The binder covers a patch of a DUF306 domain-containing protein from Chloroflexota made up of an exposed strand, the loop that follows it and part of a neighbouring helix.

The target sequence is: METKMKQTTFFLLALFALFASACSGGNTSLEGAWTLNSYGHAANPTPALPGIETSITFDADGKFGGTVGCNTFGGDYKINGDKATFSGAFSTMMYCQETDEQERAVLSLISEQTMTFSVSGNQLTLTSEDGASVIILTKK

The starting minibinder, 80 residues long, is: MMRLRVERDDANKTFRIILEDERGRERIYEAFVQDDELFELIAEQGGLLGEEVTEEELMEHLSYATKKAGFTSFLLRVVQ

Modelled complex:
Amino acid sequence: METKMKQTTFFLLALFALFASACSGGNTSLEGAWTLNSYGHAANPTPALPGIETSITFDADGKFGGTVGCNTFGGDYKINGDKATFSGAFSTMMYCQETDEQERAVLSLISEQTMTFSVSGNQLTLTSEDGASVIILTKK
Amino acid sequence: MMRLRVERDDANKTFRIILEDERGRERIYEAFVQDDELFELIAEQGGLLGEEVTEEELMEHLSYATKKAGFTSFLLRVVQ
């Protein structure tokens, strides 16, 4: 009885969450913490800087945040099918010569645009609408 | 190339930075700058960029201004 009620309640909450996201599928596969693998031109992505700690998190509340250098960024995301729409991006801005290019490139790609996402194994790939740019992340 | 327009609010130490592409689409940033020296430096650097820039050139200038101001920082928000 109690187990059935808890399972039913969890099932209803899961159904409600899925129904609330009915216009988007696979959104849970993007959730979690990731490190930057590569970014930039889709045909020849730039490898992430070795020795630089990176972290990009997508939470269940539709917030993303992290660092790919010395600045902290964040914002909102929404899932619709295989699309992630990024909005409300913000970042601290401080010059760090070693990471400057990496930080600018990543922030530009996750700001005010919709990207197609694909998760395969421990890899998340975000691709710009025109297919020209990519962000490739590895699960932590 | 995008057409650059900068609106400043001295009372709130804020810049509204508008980039418009050839199709009329706008990218809008807000910069919240607490440090007085950095605020004036960003205003000076904005005047040096001219009226057409790439988004990359703009971001490089903003980042470099923080270096010139002794590695201070500011908050940038992407409005659209």

The binder's fourth strand pairs with the target backbone, with Phe74, Leu76 and Val78 hydrogen bonding to target Met93, Ser91 and Ala89, respectively. Its second helix lies against target Met94, Tyr95, Asp100 and Arg104. All structures and binding outcomes here are computed, and no experiment supports them. Each mutant of the binder is made from, and compared with, the parent sequence, meaning the best design so far.

Is predicted binding up, down or flat after Phe74→Arg? Far down. The phenyl ring rests against target Met93 in the parent, whereas the mutant cannot be placed reliably on the target. A charged group probably suits this greasy spot poorly.

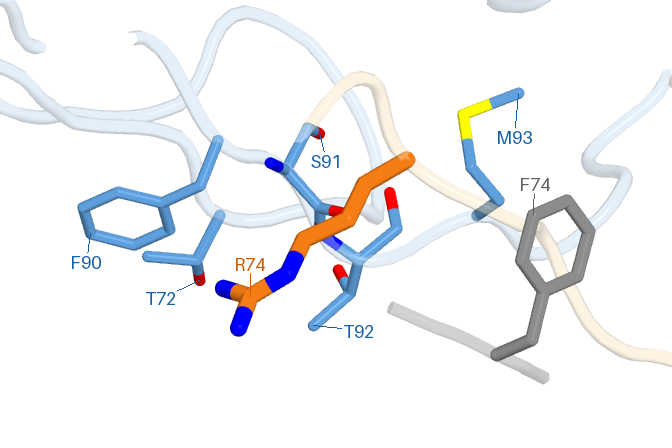
Phe74→Arg laid onto the parent's pose, with the old side chain gray, the new one orange and target residues, including Phe90 and Met93, blue. In every panel, a dashed line is a polar contact in that particular model; a bond that most other predictions lack is treated as absent in the text.

With Thr72→Lys, is the binder predicted to attach better? Yes, it attaches better in the model, and this becomes the parent sequence. Either loop residue only grazes target Met93 and Met94, and binder Arg77 loses contact with target Phe90, so the contacts do not explain the gain.

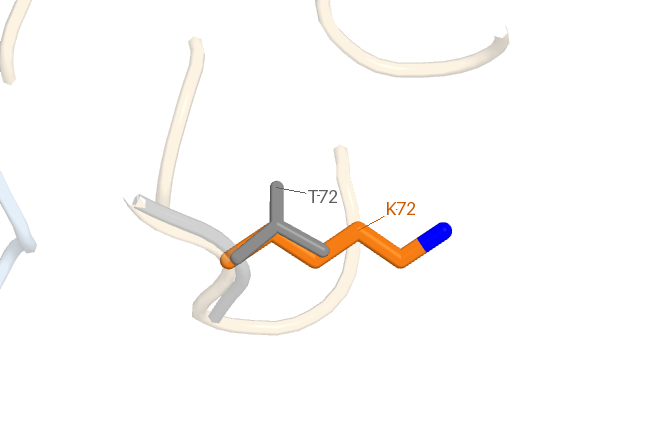
Thr72→Lys, with no target residue close enough to draw.

Does Arg27→Gln enhance modelled binding? No, it reduces it sharply, leaving no dependable binding pose. Arg27, on the binder's third strand, only brushes target Ser111 and Glu112. Losing its attraction to the glutamate may matter, but such light contact hardly accounts for so large a drop.

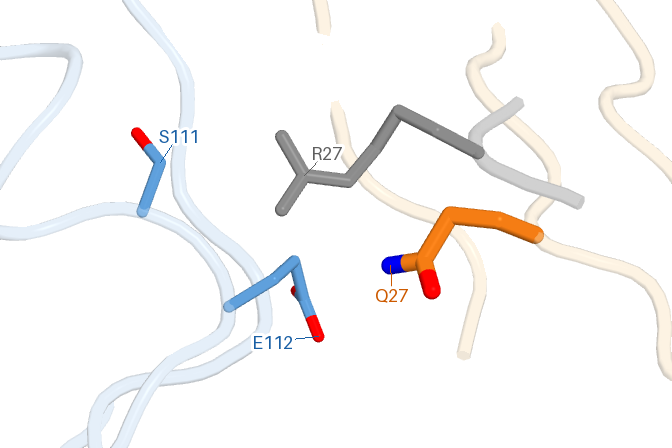
Arg27→Gln beside target Ser111 and Glu112.

Does Gly46→Leu/Phe71→Lys help, hurt or make no difference? It helps predicted binding greatly, and both substitutions join the parent sequence. Position 46, in the first helix, has no lasting target contact before or after. In the loop, Phe71 leans on target Tyr95, while Lys71 just skims Met94. Elsewhere, binder Arg77 regains target Phe90 and binder Ser63 loses its hydrogen bond to Asp100. Leucine may steady the helix better than glycine, but neither substitution can be credited alone.

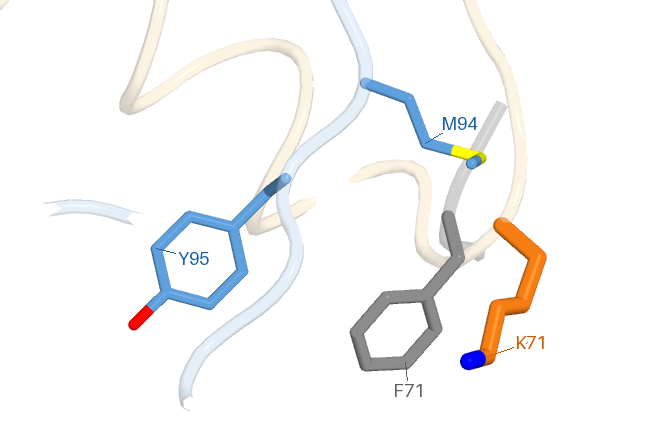
Phe71→Lys near target Met94 and Tyr95.

Does computed binding rise, fall or hold after Lys67→Arg/Arg77→Pro? It falls steeply. In the parent, Lys67 lies against target Tyr95 and Arg77 against Phe90; the mutant yields no trustworthy complex. Proline tends to distort strands, though this pair cannot separate the two effects.

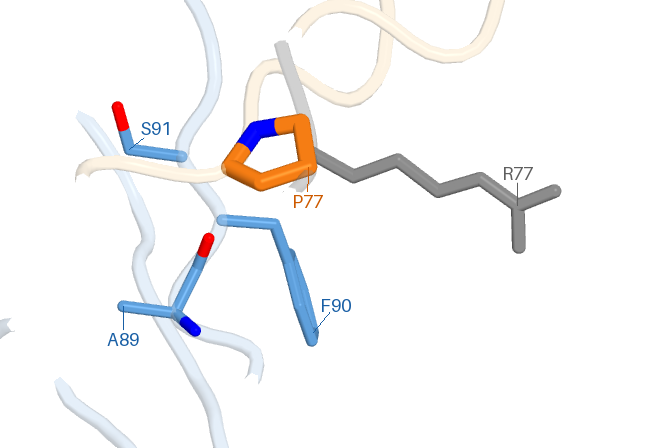
Arg77→Pro beside target Ala89, Phe90 and Ser91.

Would you expect tighter attachment after Arg27→Ser? The prediction is that the binder attaches less well. In this parent Arg27 reaches target Glu112 and rests against it, while the short, uncharged serine keeps no steady contact.

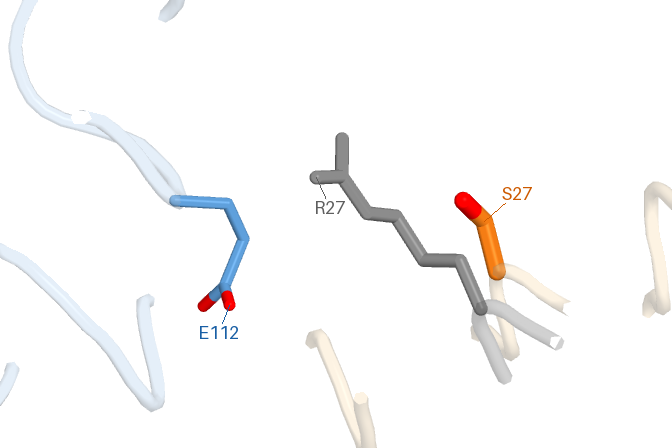
Arg27→Ser with target Glu112.

Does Phe74→Arg enhance binding in the present parent sequence? No, it again greatly reduces predicted binding. Phenylalanine's packing and backbone bond with target Met93 give way to an uncertain pose, so the substitutions gained in between offer no rescue.

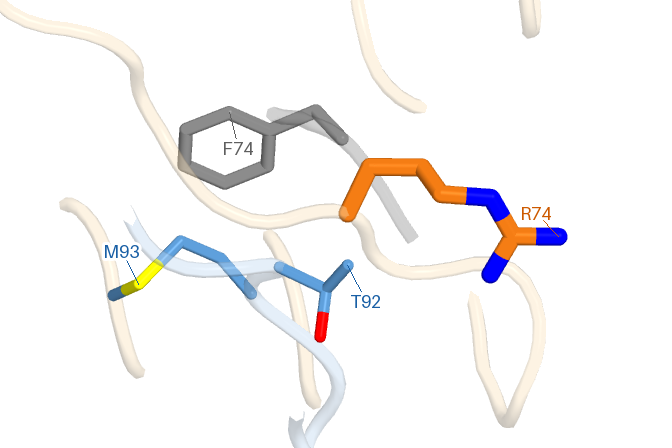
Phe74→Arg laid onto the parent's pose, by target Thr92 and Met93.

How would you rate Arg27→Pro/Phe74→Ala: helpful, harmful or neutral? Very harmful, by prediction. Pro27 loses the contact with target Glu112. Ala74 still bonds to and touches target Met93, but the packing around that methionine shifts, with binder Leu62 and Thr66 gaining contact and Leu76 losing it. Either substitution could be responsible.

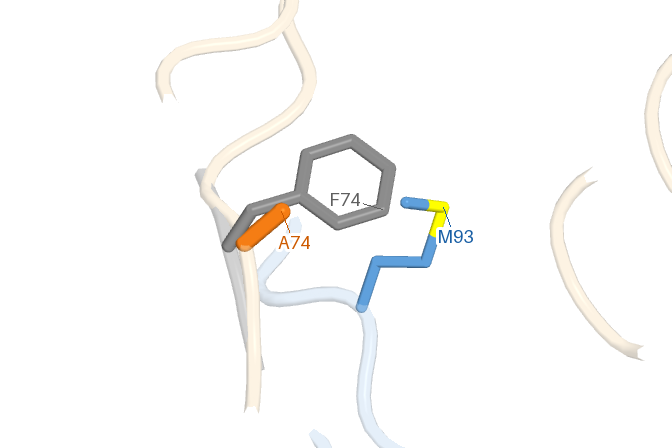
Phe74→Ala next to target Met93.

Up, down or flat: where does Arg77→Ala take predicted binding? Down. Arginine's long side chain lies against the ring of target Phe90, whereas alanine scarcely reaches Phe90 or Ala89. The lost packing is the likely cost.

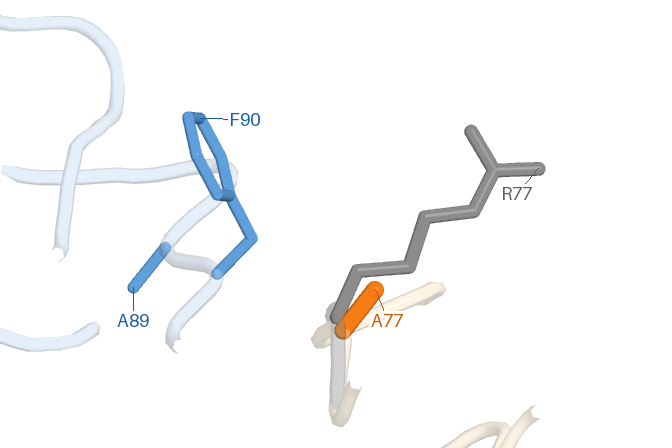
Arg77→Ala with target Ala89 and Phe90.

Does the binder attach better after Ser63→Met? Yes, it is predicted to, and Met63 enters the parent sequence. Serine, on the second helix, only grazes target Tyr95 and Asp100 in the outgoing parent. Methionine settles against Met93, Met94 and Tyr95, suggesting that a long, flexible, nonpolar side chain fills space that serine leaves open.

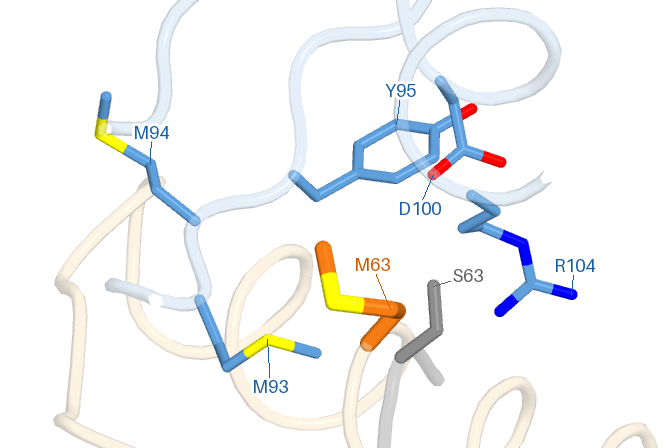
Ser63→Met among target Met93, Met94, Tyr95, Asp100 and Arg104.

Does Arg77→Pro on its own enhance computed binding? No, it reduces it drastically. The parent's contact with target Phe90 gives way to a complex that cannot be placed with confidence, so proline alone suffices for such a loss. It costs more than alanine, probably because it also disturbs the pairing strand.

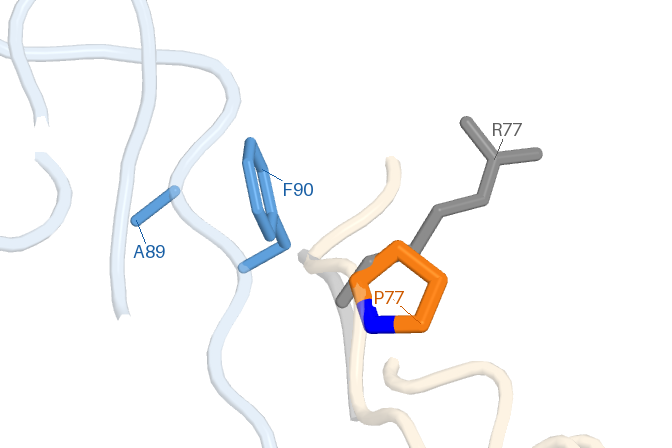
Arg77→Pro near target Ala89 and Phe90.

Is Ser73→Ala a help, a hindrance or neutral? About neutral in the prediction, so the parent keeps serine. Both loop residues sit against target Met94, and the hydroxyl appears to add little.

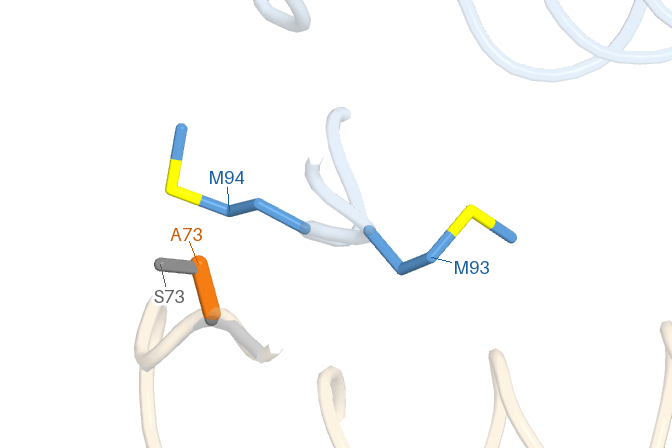
Ser73→Ala beside target Met93 and Met94.

Is modelled binding higher, lower or level after Leu76→Arg? Much lower, with no reliable pose. Leu76 bonds through its backbone to target Ser91 and presses its side chain against Met93. As at position 74, a charge seems to fit badly beside that methionine.

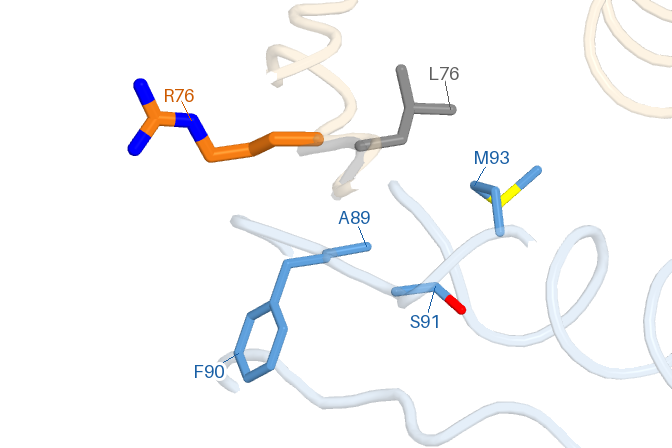
Leu76→Arg laid onto the parent's pose, with target Ala89, Phe90, Ser91 and Met93.

Can you say whether Thr66→Trp/Lys67→Tyr attaches better than its parent? It is predicted to attach far less well, with no settled position on the target. In the parent, Thr66 touches target Met94 and hydrogen bonds to the backbone of Tyr95, while Lys67 lies along Tyr95. Two bulky rings may crowd this loop, but their separate effects are unknown.

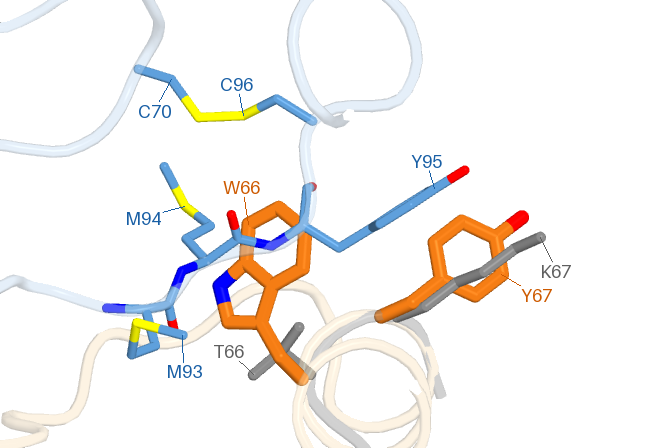
Thr66→Trp/Lys67→Tyr laid onto the parent's pose, near target Cys70, Met93, Met94, Tyr95 and Cys96.

Does Lys71→Arg enhance predicted binding? No, it is essentially unaltered, and lysine stays. Lysine brushes target Met94 and Tyr95, and arginine brushes Met94 and Cys96, as fits a swap of like charges at the rim of the interface.

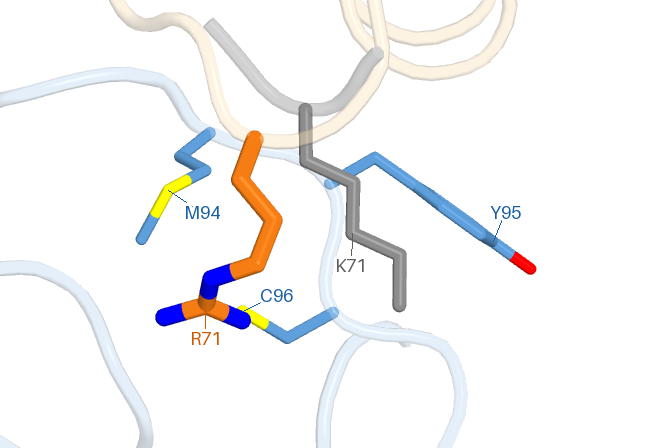
Lys71→Arg with target Met94, Tyr95 and Cys96.

Does Lys72→His help, hurt or leave things unchanged? It hurts modelled binding. Both residues make only glancing contact with target Met93 and Met94, but binder Thr66 loses its packing against Met94, so the effect may be indirect.

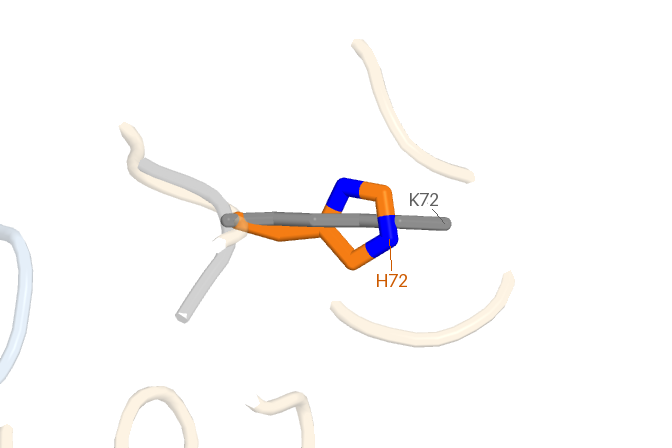
Lys72→His, with no target residue within drawing distance.

After Thr66→Val, is expected binding up, down or flat? Roughly flat, and threonine is retained. The similarly sized valine gives up the hydrogen bond to target Tyr95 but nestles against both Met94 and Tyr95, which may compensate.

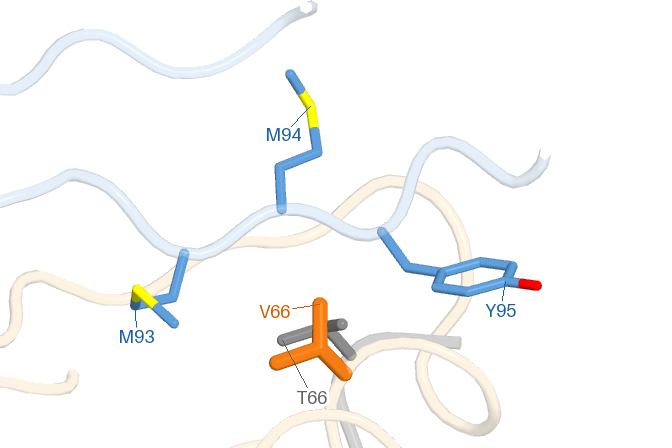
Thr66→Val beside target Met93, Met94 and Tyr95.

Will Phe74→Gln make the binder attach better? No, predicted attachment is far poorer, and no convincing pose emerges. Glutamine is uncharged, so charge alone cannot explain the losses at this position; removing the nonpolar ring from target Met93 is the likelier common cause.

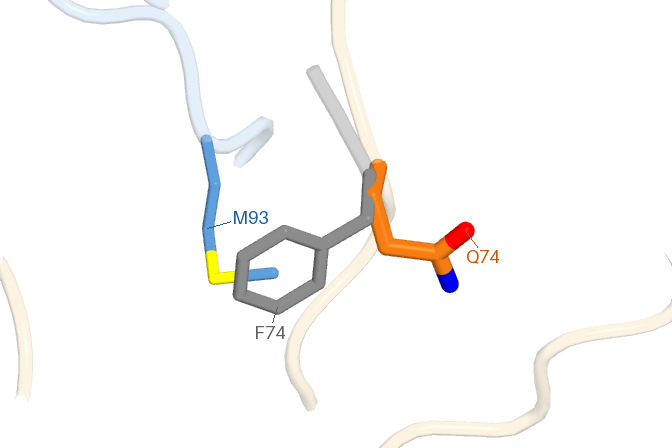
Phe74→Gln with target Met93.

Does Arg27→His/Phe74→Val enhance binding? No, it strongly reduces it in the model. His27 fails to hold target Glu112, and Val74 keeps the backbone bond to Met93 but loses the packing. Binder Leu62 picks up contact with Met93, while Thr66 lets go of Met94. The loss cannot be pinned on either substitution.

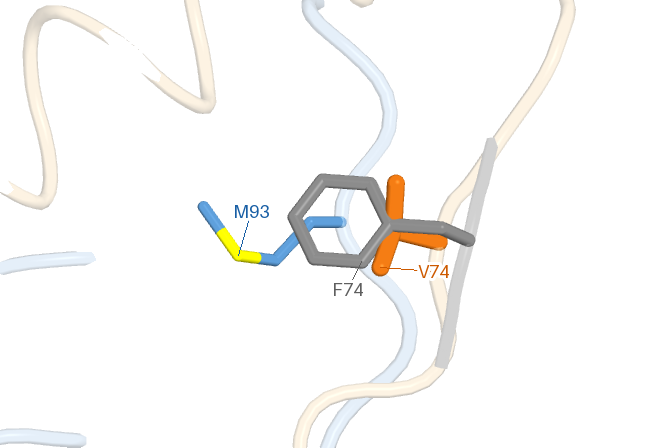
Phe74→Val beside target Met93.

The best design carries Gly46→Leu/Ser63→Met/Phe71→Lys/Thr72→Lys. It has a confidently modelled interface and is predicted to bind far better than the start.

Its sequence is: MMRLRVERDDANKTFRIILEDERGRERIYEAFVQDDELFELIAEQLGLLGEEVTEEELMEHLMYATKKAGKKSFLLRVVQ

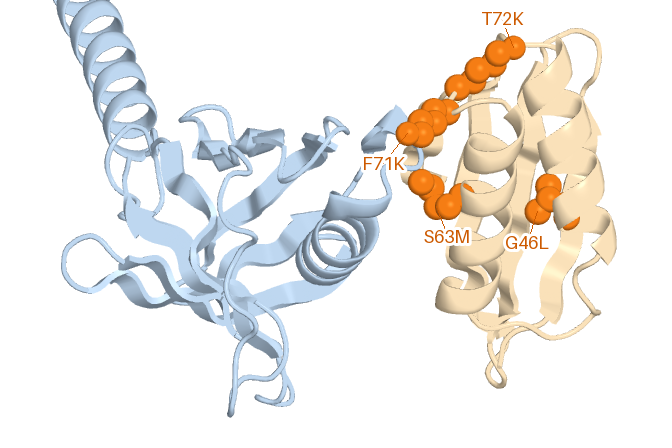
The whole final complex, with the target pale blue, the binder pale orange and side chains that differ from the start as orange spheres.

For this target, the predictions favor a binder strand that pairs with the backbone from Ala89 to Met93, together with nonpolar side chains around Met93: an aromatic ring at binder position 74, leucine at 76 and methionine at 63. They also favor long arginines at 77 and 27, reaching target Phe90 and Glu112. A compact threonine or valine suits position 66, and serine or alanine suits 73, both against target Met94. In the binder's loop, lysine is preferred at 72 and lysine or arginine serves at 71, though the gain from Lys71 is seen only together with Leu46. The predictions disfavor polar or charged replacements for Phe74, arginine at 76, proline in the pairing strand, shorter side chains at 27 or 77, and a pair of bulky aromatics at 66 and 67.